User: The target is the YbjN domain-containing protein from Corynebacterium.

Target sequence: MENDDIAEVTLERIEEILLTEGIECVQEGRVLRTGYSNSAIALTIDNDRLVCDSLWRGQVALSDGAGLMHALNQWNQNQIAPTLRFFEQEGSHLVVSAYRQANVSEGLSHDQLGAFVLSCLETIDAAFSYVEQQFPELVTWRYQS

Starting binder sequence: MRRFFPNFKDWDEEFLRAFFRWILYMLLYFLGSGDDNDDASSDEVESLFEEFEEEFEDVMRRR

Advisor: Every structure and effect on binding here is a computed prediction, presumably a reasonable guess but not a measurement.

User: What does mutating the binder's Phe19 to Ile do?

Advisor: It is predicted to be neutral. This position is in the first helix, but neither version settles reliably on the target, so there are no contacts to compare. The starting sequence remains the working design.

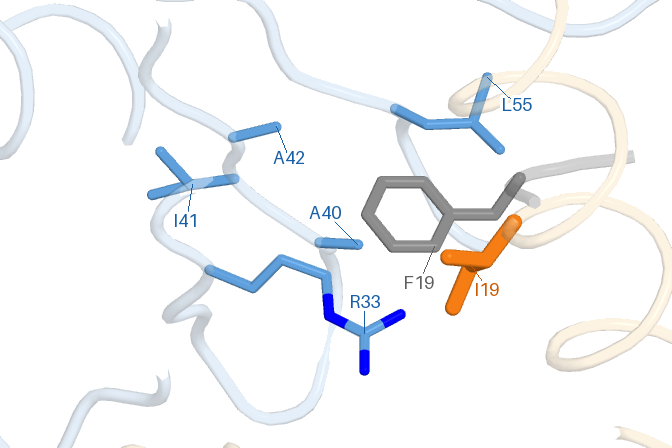
Binder Phe19 to Ile near target Arg33, Ala40 and Leu55, with the old side chain gray, the new one orange and target residues blue. The close-ups each come from a single predicted structure, whose polar contacts are dashed; the description keeps to bonds found in a majority of the models.

User: And Phe15 to Glu, in the same helix?

Advisor: The score is essentially unchanged, so the mutation is dropped. With the binder's placement still uncertain, this says little about trading a ring for a charge.

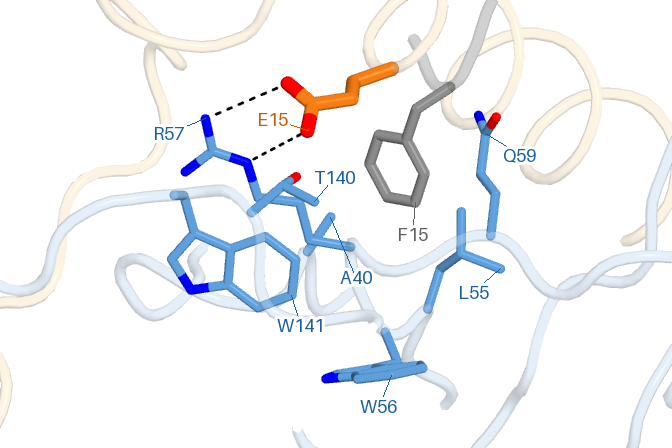
Phe15 to Glu near target Leu55, Trp56 and Arg57.

User: What about Arg3 to Pro, in the opening loop?

Advisor: This is predicted to be beneficial and becomes the working design. The binder now takes a defined position, with Pro3 against target Ile23, Tyr36 and Leu121. A compact, nonpolar ring plausibly suits that hydrophobic patch better than a long, charged arginine, and may also stiffen the loop.

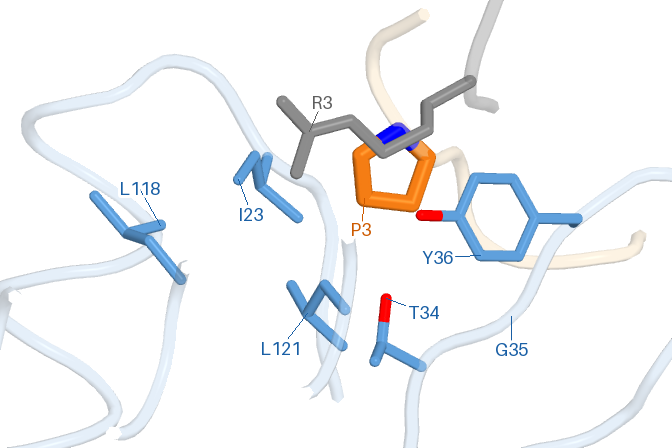
Arg3 to Pro near target Ile23, Tyr36 and Leu121.

User: Next door, Phe4 to Ser?

Advisor: It is inferior by the score and is discarded. Phe4 rests on target Ser37 and forms a backbone hydrogen bond with target Gly35, whereas serine leaves the binding mode uncertain. The larger side chain may hold that backbone in place.

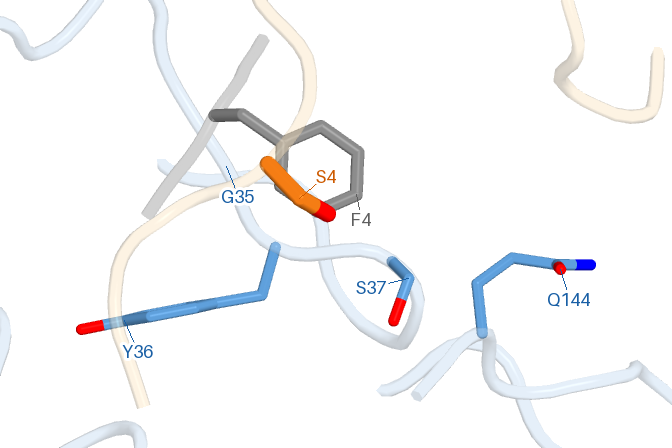
Phe4 to Ser near target Gly35, Tyr36 and Ser37.

User: What if Phe4 to Leu, Asp10 to Ser, Glu14 to Leu and Phe15 to Leu come together?

Advisor: The set is predicted to be strongly deleterious and is not kept. The defined placement disappears. Beyond Phe4's contacts, this forfeits Asp10's salt bridge to target Arg57, Glu14's hydrogen bond to target Ser92, and Phe15's packing on target Ala40, Leu55, Trp56 and Arg57. No single mutation can be blamed.

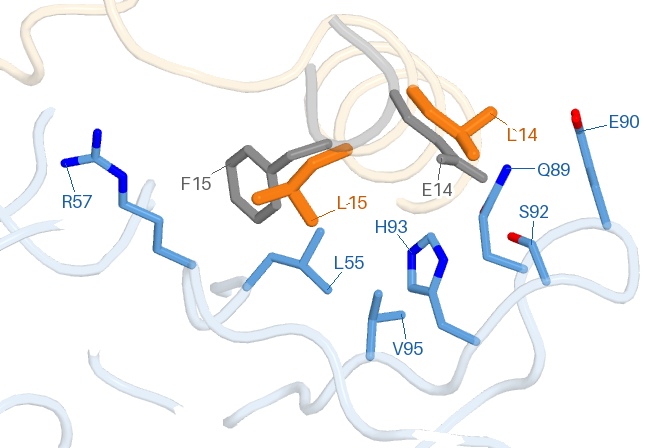
Phe15 to Leu and Glu14 to Leu near target Leu55, Arg57 and Ser92.

User: How about Phe5 to Ala, Met26 to Leu, Phe30 to Leu and Glu55 to Ala?

Advisor: This design is superior by the score, and all four enter the working design. Ala5 lies against target Glu24 and Cys25, covering less than phenylalanine, while Phe4 gains contacts with target Thr34 and Tyr36. In the first helix, Leu26 preserves the packing on target Thr44 and Val51, and Leu30 keeps target Asp46 and Val51 but loses Arg49.

In the second helix, Ala55 gives up a salt bridge to target Arg33 but removes a negative charge beside target Glu28. Less repulsion and a better-seated loop could both help, though neither is isolated.

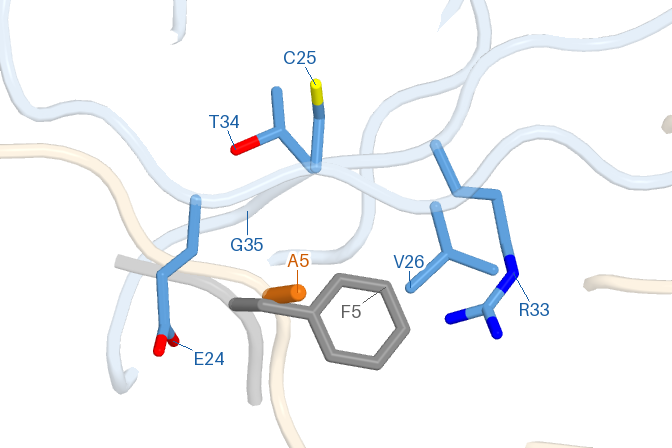
Phe5 to Ala near target Glu24, Cys25 and Arg33.

User: Now Phe4 to Ser, Ala5 to Val, Leu30 to Met and Leu31 to Ala?

Advisor: These are predicted to be highly deleterious and are dropped. Ser4 retains the bond to target Gly35 but loses target Thr34, Tyr36 and Ser37. Val5 adds target Val26, Met30 trades target Val51 for Thr44, and position 31 makes no consistent contact either way. Ser4 is a likely contributor, since it is also unfavorable alone.

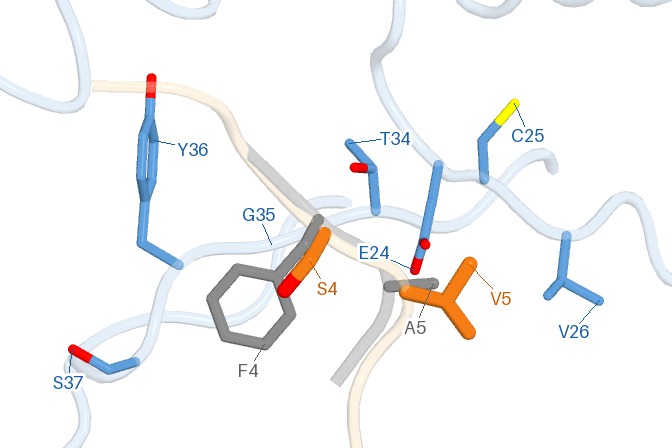
Phe4 to Ser and Ala5 to Val near target Val26, Gly35 and Tyr36.

User: What happens with Trp11 to Arg?

Advisor: It is far inferior by the score, so Trp11 stays. This loop tryptophan packs against target Ser37, Ser39 and Arg57. Arginine hydrogen-bonds to the backbone of target Tyr36 and Ser39 but loses Arg57, and the binder's first two residues lose contacts too. An aromatic ring probably suits the target's arginine better than another positive charge.

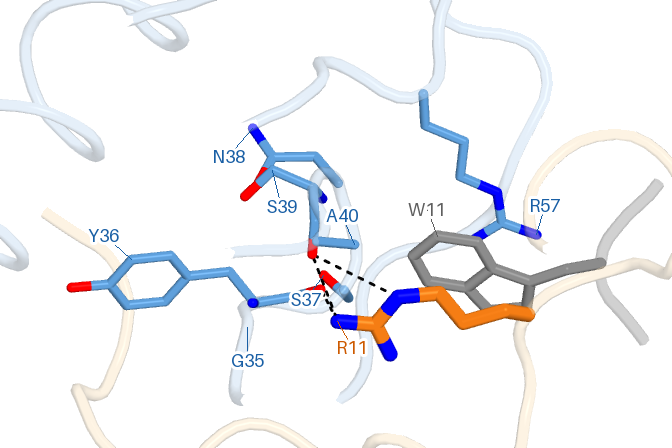
Trp11 to Arg near target Tyr36, Ser39 and Arg57.

User: And Glu44 to Gln, in the second helix?

Advisor: The prediction is neutral, leaving the working design as it is. Glu44 only grazes target Arg30 and glutamine makes no lasting contact, so this charge seems to matter little.

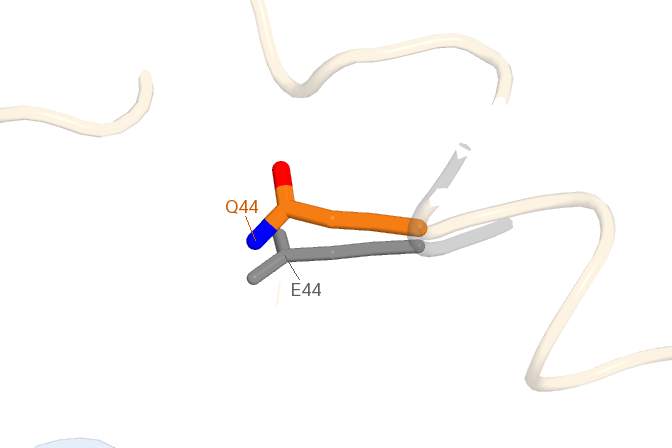
Glu44 to Gln, with no target residue close enough to draw.

User: What about Ala5 to Leu, Trp11 to Phe, Glu14 to Asp and Trp22 to His?

Advisor: Together they are predicted to be neutral and are not adopted. Leu5 reaches further, to target Val26 and Arg33. Phe11 still packs on target Arg57, and position 14 stays peripheral. In the first helix, His22 loses target Ser97 but preserves tryptophan's hydrogen bond to target Asp53 and packing on Leu55 and Phe87. The smaller rings may retain the essentials, though gains could be masking losses.

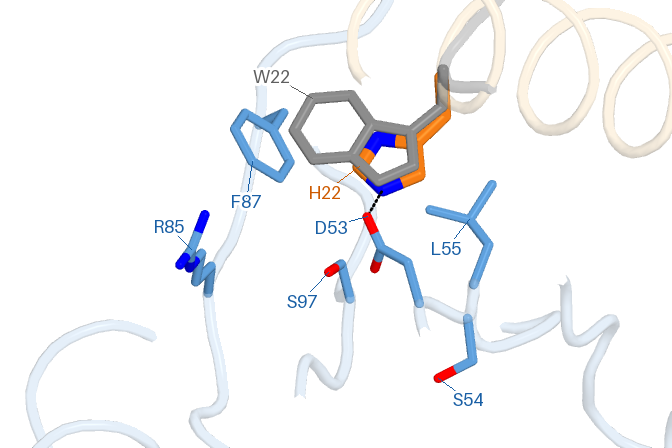
Trp22 to His near target Asp53, Leu55 and Phe87.

User: Phe52 to Val, in the second helix?

Advisor: The mutation is predicted to be beneficial and joins the working design. Neither residue consistently touches the target, so contacts do not explain the gain.

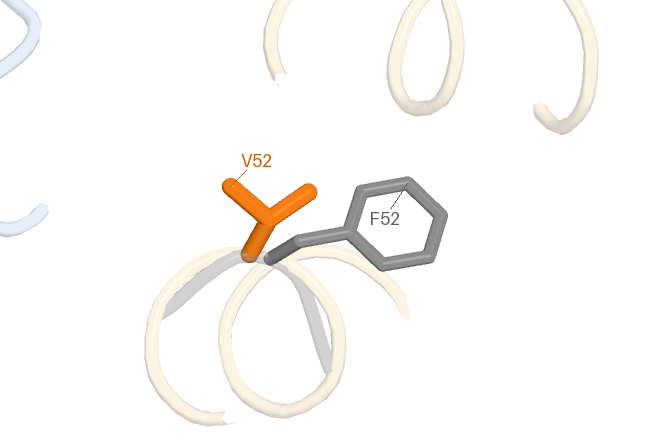
Phe52 to Val, with no target residue close enough to draw.

User: How do Asp12 to Pro, Ser47 to Glu and Asp58 to Arg fare?

Advisor: They are superior by the score, and all three carry forward. In the loop, Pro12 gives up a hydrogen bond to target Gln59. In the second helix, Glu47 only brushes target Arg30, as serine does, while Arg58 forms a salt bridge with target Glu28, where aspartate makes no regular contact. That charge pairing is a plausible reason, but it is not tested alone.

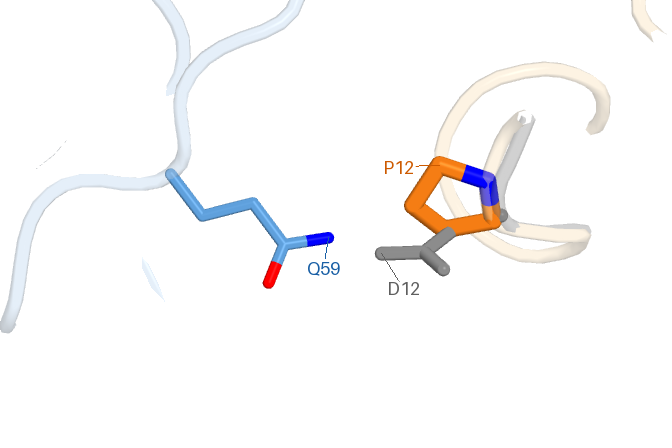
Asp12 to Pro near target Gln59.

User: And Arg17 to His, Phe19 to Met, Ile23 to Val and Ser33 to Asp?

Advisor: The combination is predicted to be strongly deleterious and is set aside. Phe19 packs on target Arg33, Ala40, Ile41, Ala42 and Leu55, and Ile23 on target Val31 and Ala42; their replacements hardly reach this surface. Asp33 turns a loop hydrogen bond with target Arg49 into a salt bridge but sits near the like-charged target Asp46. Position 17 remains marginal. Thinner hydrophobic packing is a likely cost.

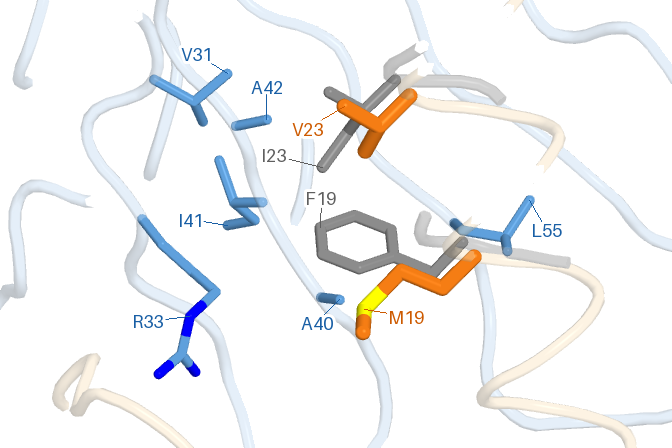
Phe19 to Met and Ile23 to Val near target Val31, Ala42 and Leu55.

User: What of Pro3 to Glu, Ala5 to Leu, Trp22 to His and Leu30 to Ile?

Advisor: This design is inferior by the score and is not retained. Glu3 leaves the hydrophobic patch, and the backbone bond to target Gly35 shifts from Phe4 to Leu5. His22 again loses target Ser97, and Ile30 loses target Val51. Since Leu5 and His22 also appear in a neutral design, suspicion falls more on Glu3 or Ile30.

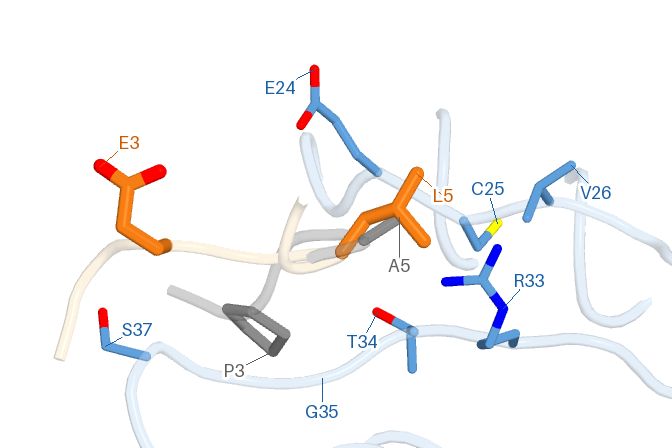
Ala5 to Leu and Pro3 to Glu near target Val26, Thr34 and Gly35.

User: Suppose Pro3 to Tyr, Phe19 to Met and Leu27 to His are combined?

Advisor: They are predicted to be severely deleterious, and the working design stands. The binder no longer docks in a dependable way. Along with Pro3 and Phe19, it gives up first-helix Leu27, which packs on target Arg30, Val31 and Thr44. Disturbing these nonpolar contacts at once may be too much, but their shares cannot be separated.

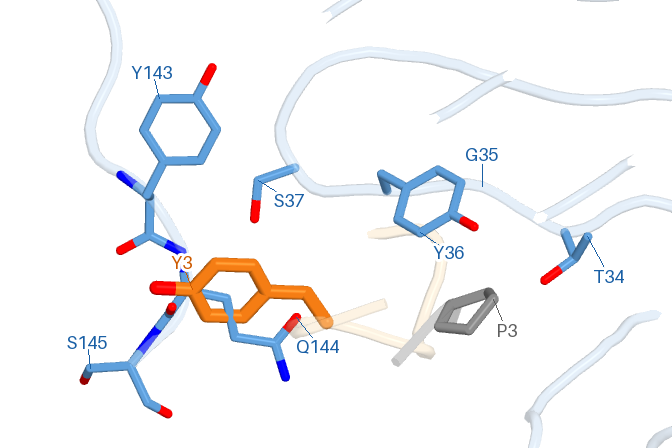
Pro3 to Tyr, laid onto the earlier design's pose, near target Gly35, Tyr36 and Ser37.

User: Gly34 to Arg, in the loop between the helices?

Advisor: It is predicted to be neutral and is left out. Glycine has no stable target contact and arginine merely skims target Asn47, suggesting a position at the edge of the interface.

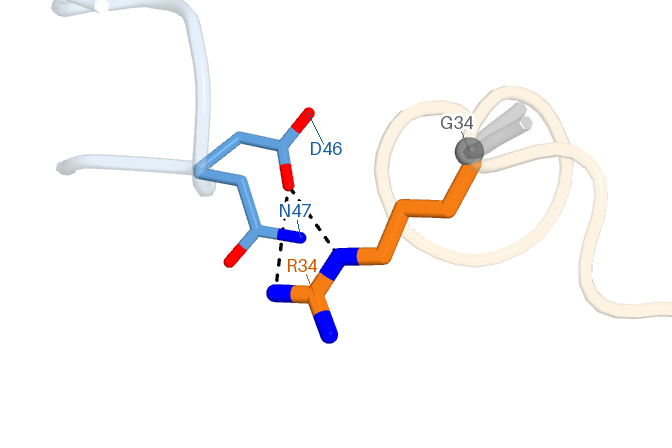
Gly34 to Arg near target Asp46 and Asn47.

User: And Pro3 to Asp, Phe4 to Met and Glu51 to Phe?

Advisor: The design is inferior by the score, so none is kept. Asp3 loses the hydrophobic patch, and Met4 touches target Ile23 but lacks Phe4's backbone bonds to target Thr34 and Gly35. In the second helix, Phe51 packs on target Glu28 and Val31 at the expense of a salt bridge to target Arg30. The new packing apparently cannot offset these losses.

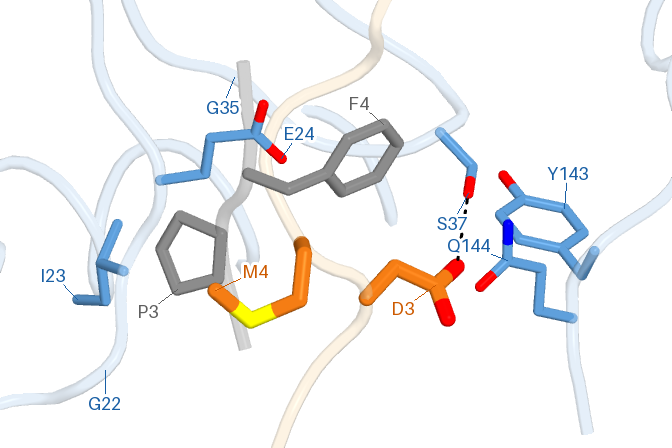
Phe4 to Met and Pro3 to Asp near target Ile23, Gly35 and Ser37.

User: Which design is best overall, and what does this target want?

Advisor: The best is the working design completed by Pro12, Glu47 and Arg58. It is far superior to the start by the score, with a confidently predicted interface.

Final binder sequence: MRPFAPNFKDWPEEFLRAFFRWILYLLLYLLGSGDDNDDASSDEVEELFEEVEEAFERVMRRR

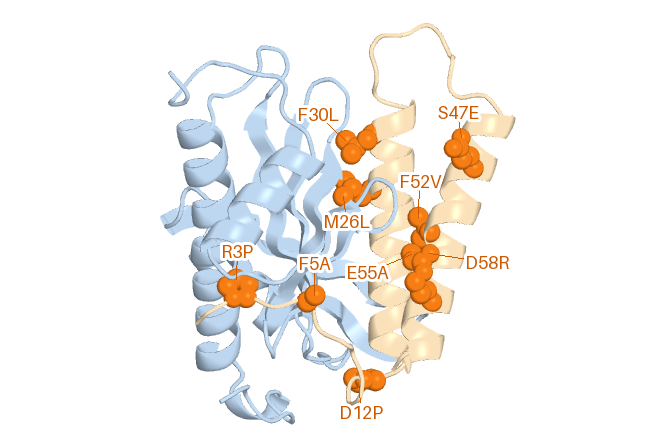
The whole final complex, with the target pale blue, the binder pale orange and side chains that differ from the start as orange spheres.

The predictions favor an opening loop with compact Pro3 on the target's hydrophobic Ile23, Tyr36 and Leu121, Phe4 backbone-bonded to target Thr34 and Gly35, and an aromatic residue at 11 against target Arg57.

Along the first helix, they favor hydrophobic Phe15, Phe19, Ile23, Leu26, Leu27 and Leu30 covering the target's strands, with a ring at 22 that can hydrogen-bond to target Asp53. Complementary charges line the edges: binder Arg21, Glu51 and Arg58 pair with target Glu90, Arg30 and Glu28, respectively. Valine is preferred to phenylalanine at 52, for reasons the contacts do not show.

The clearest things to avoid are arginine at binder positions 3 and 11 and serine at 4. On evidence from combined mutations only, the predictions also disfavor other replacements for Pro3, reduced packing at 19 and 23, and acidic residues facing target Glu28.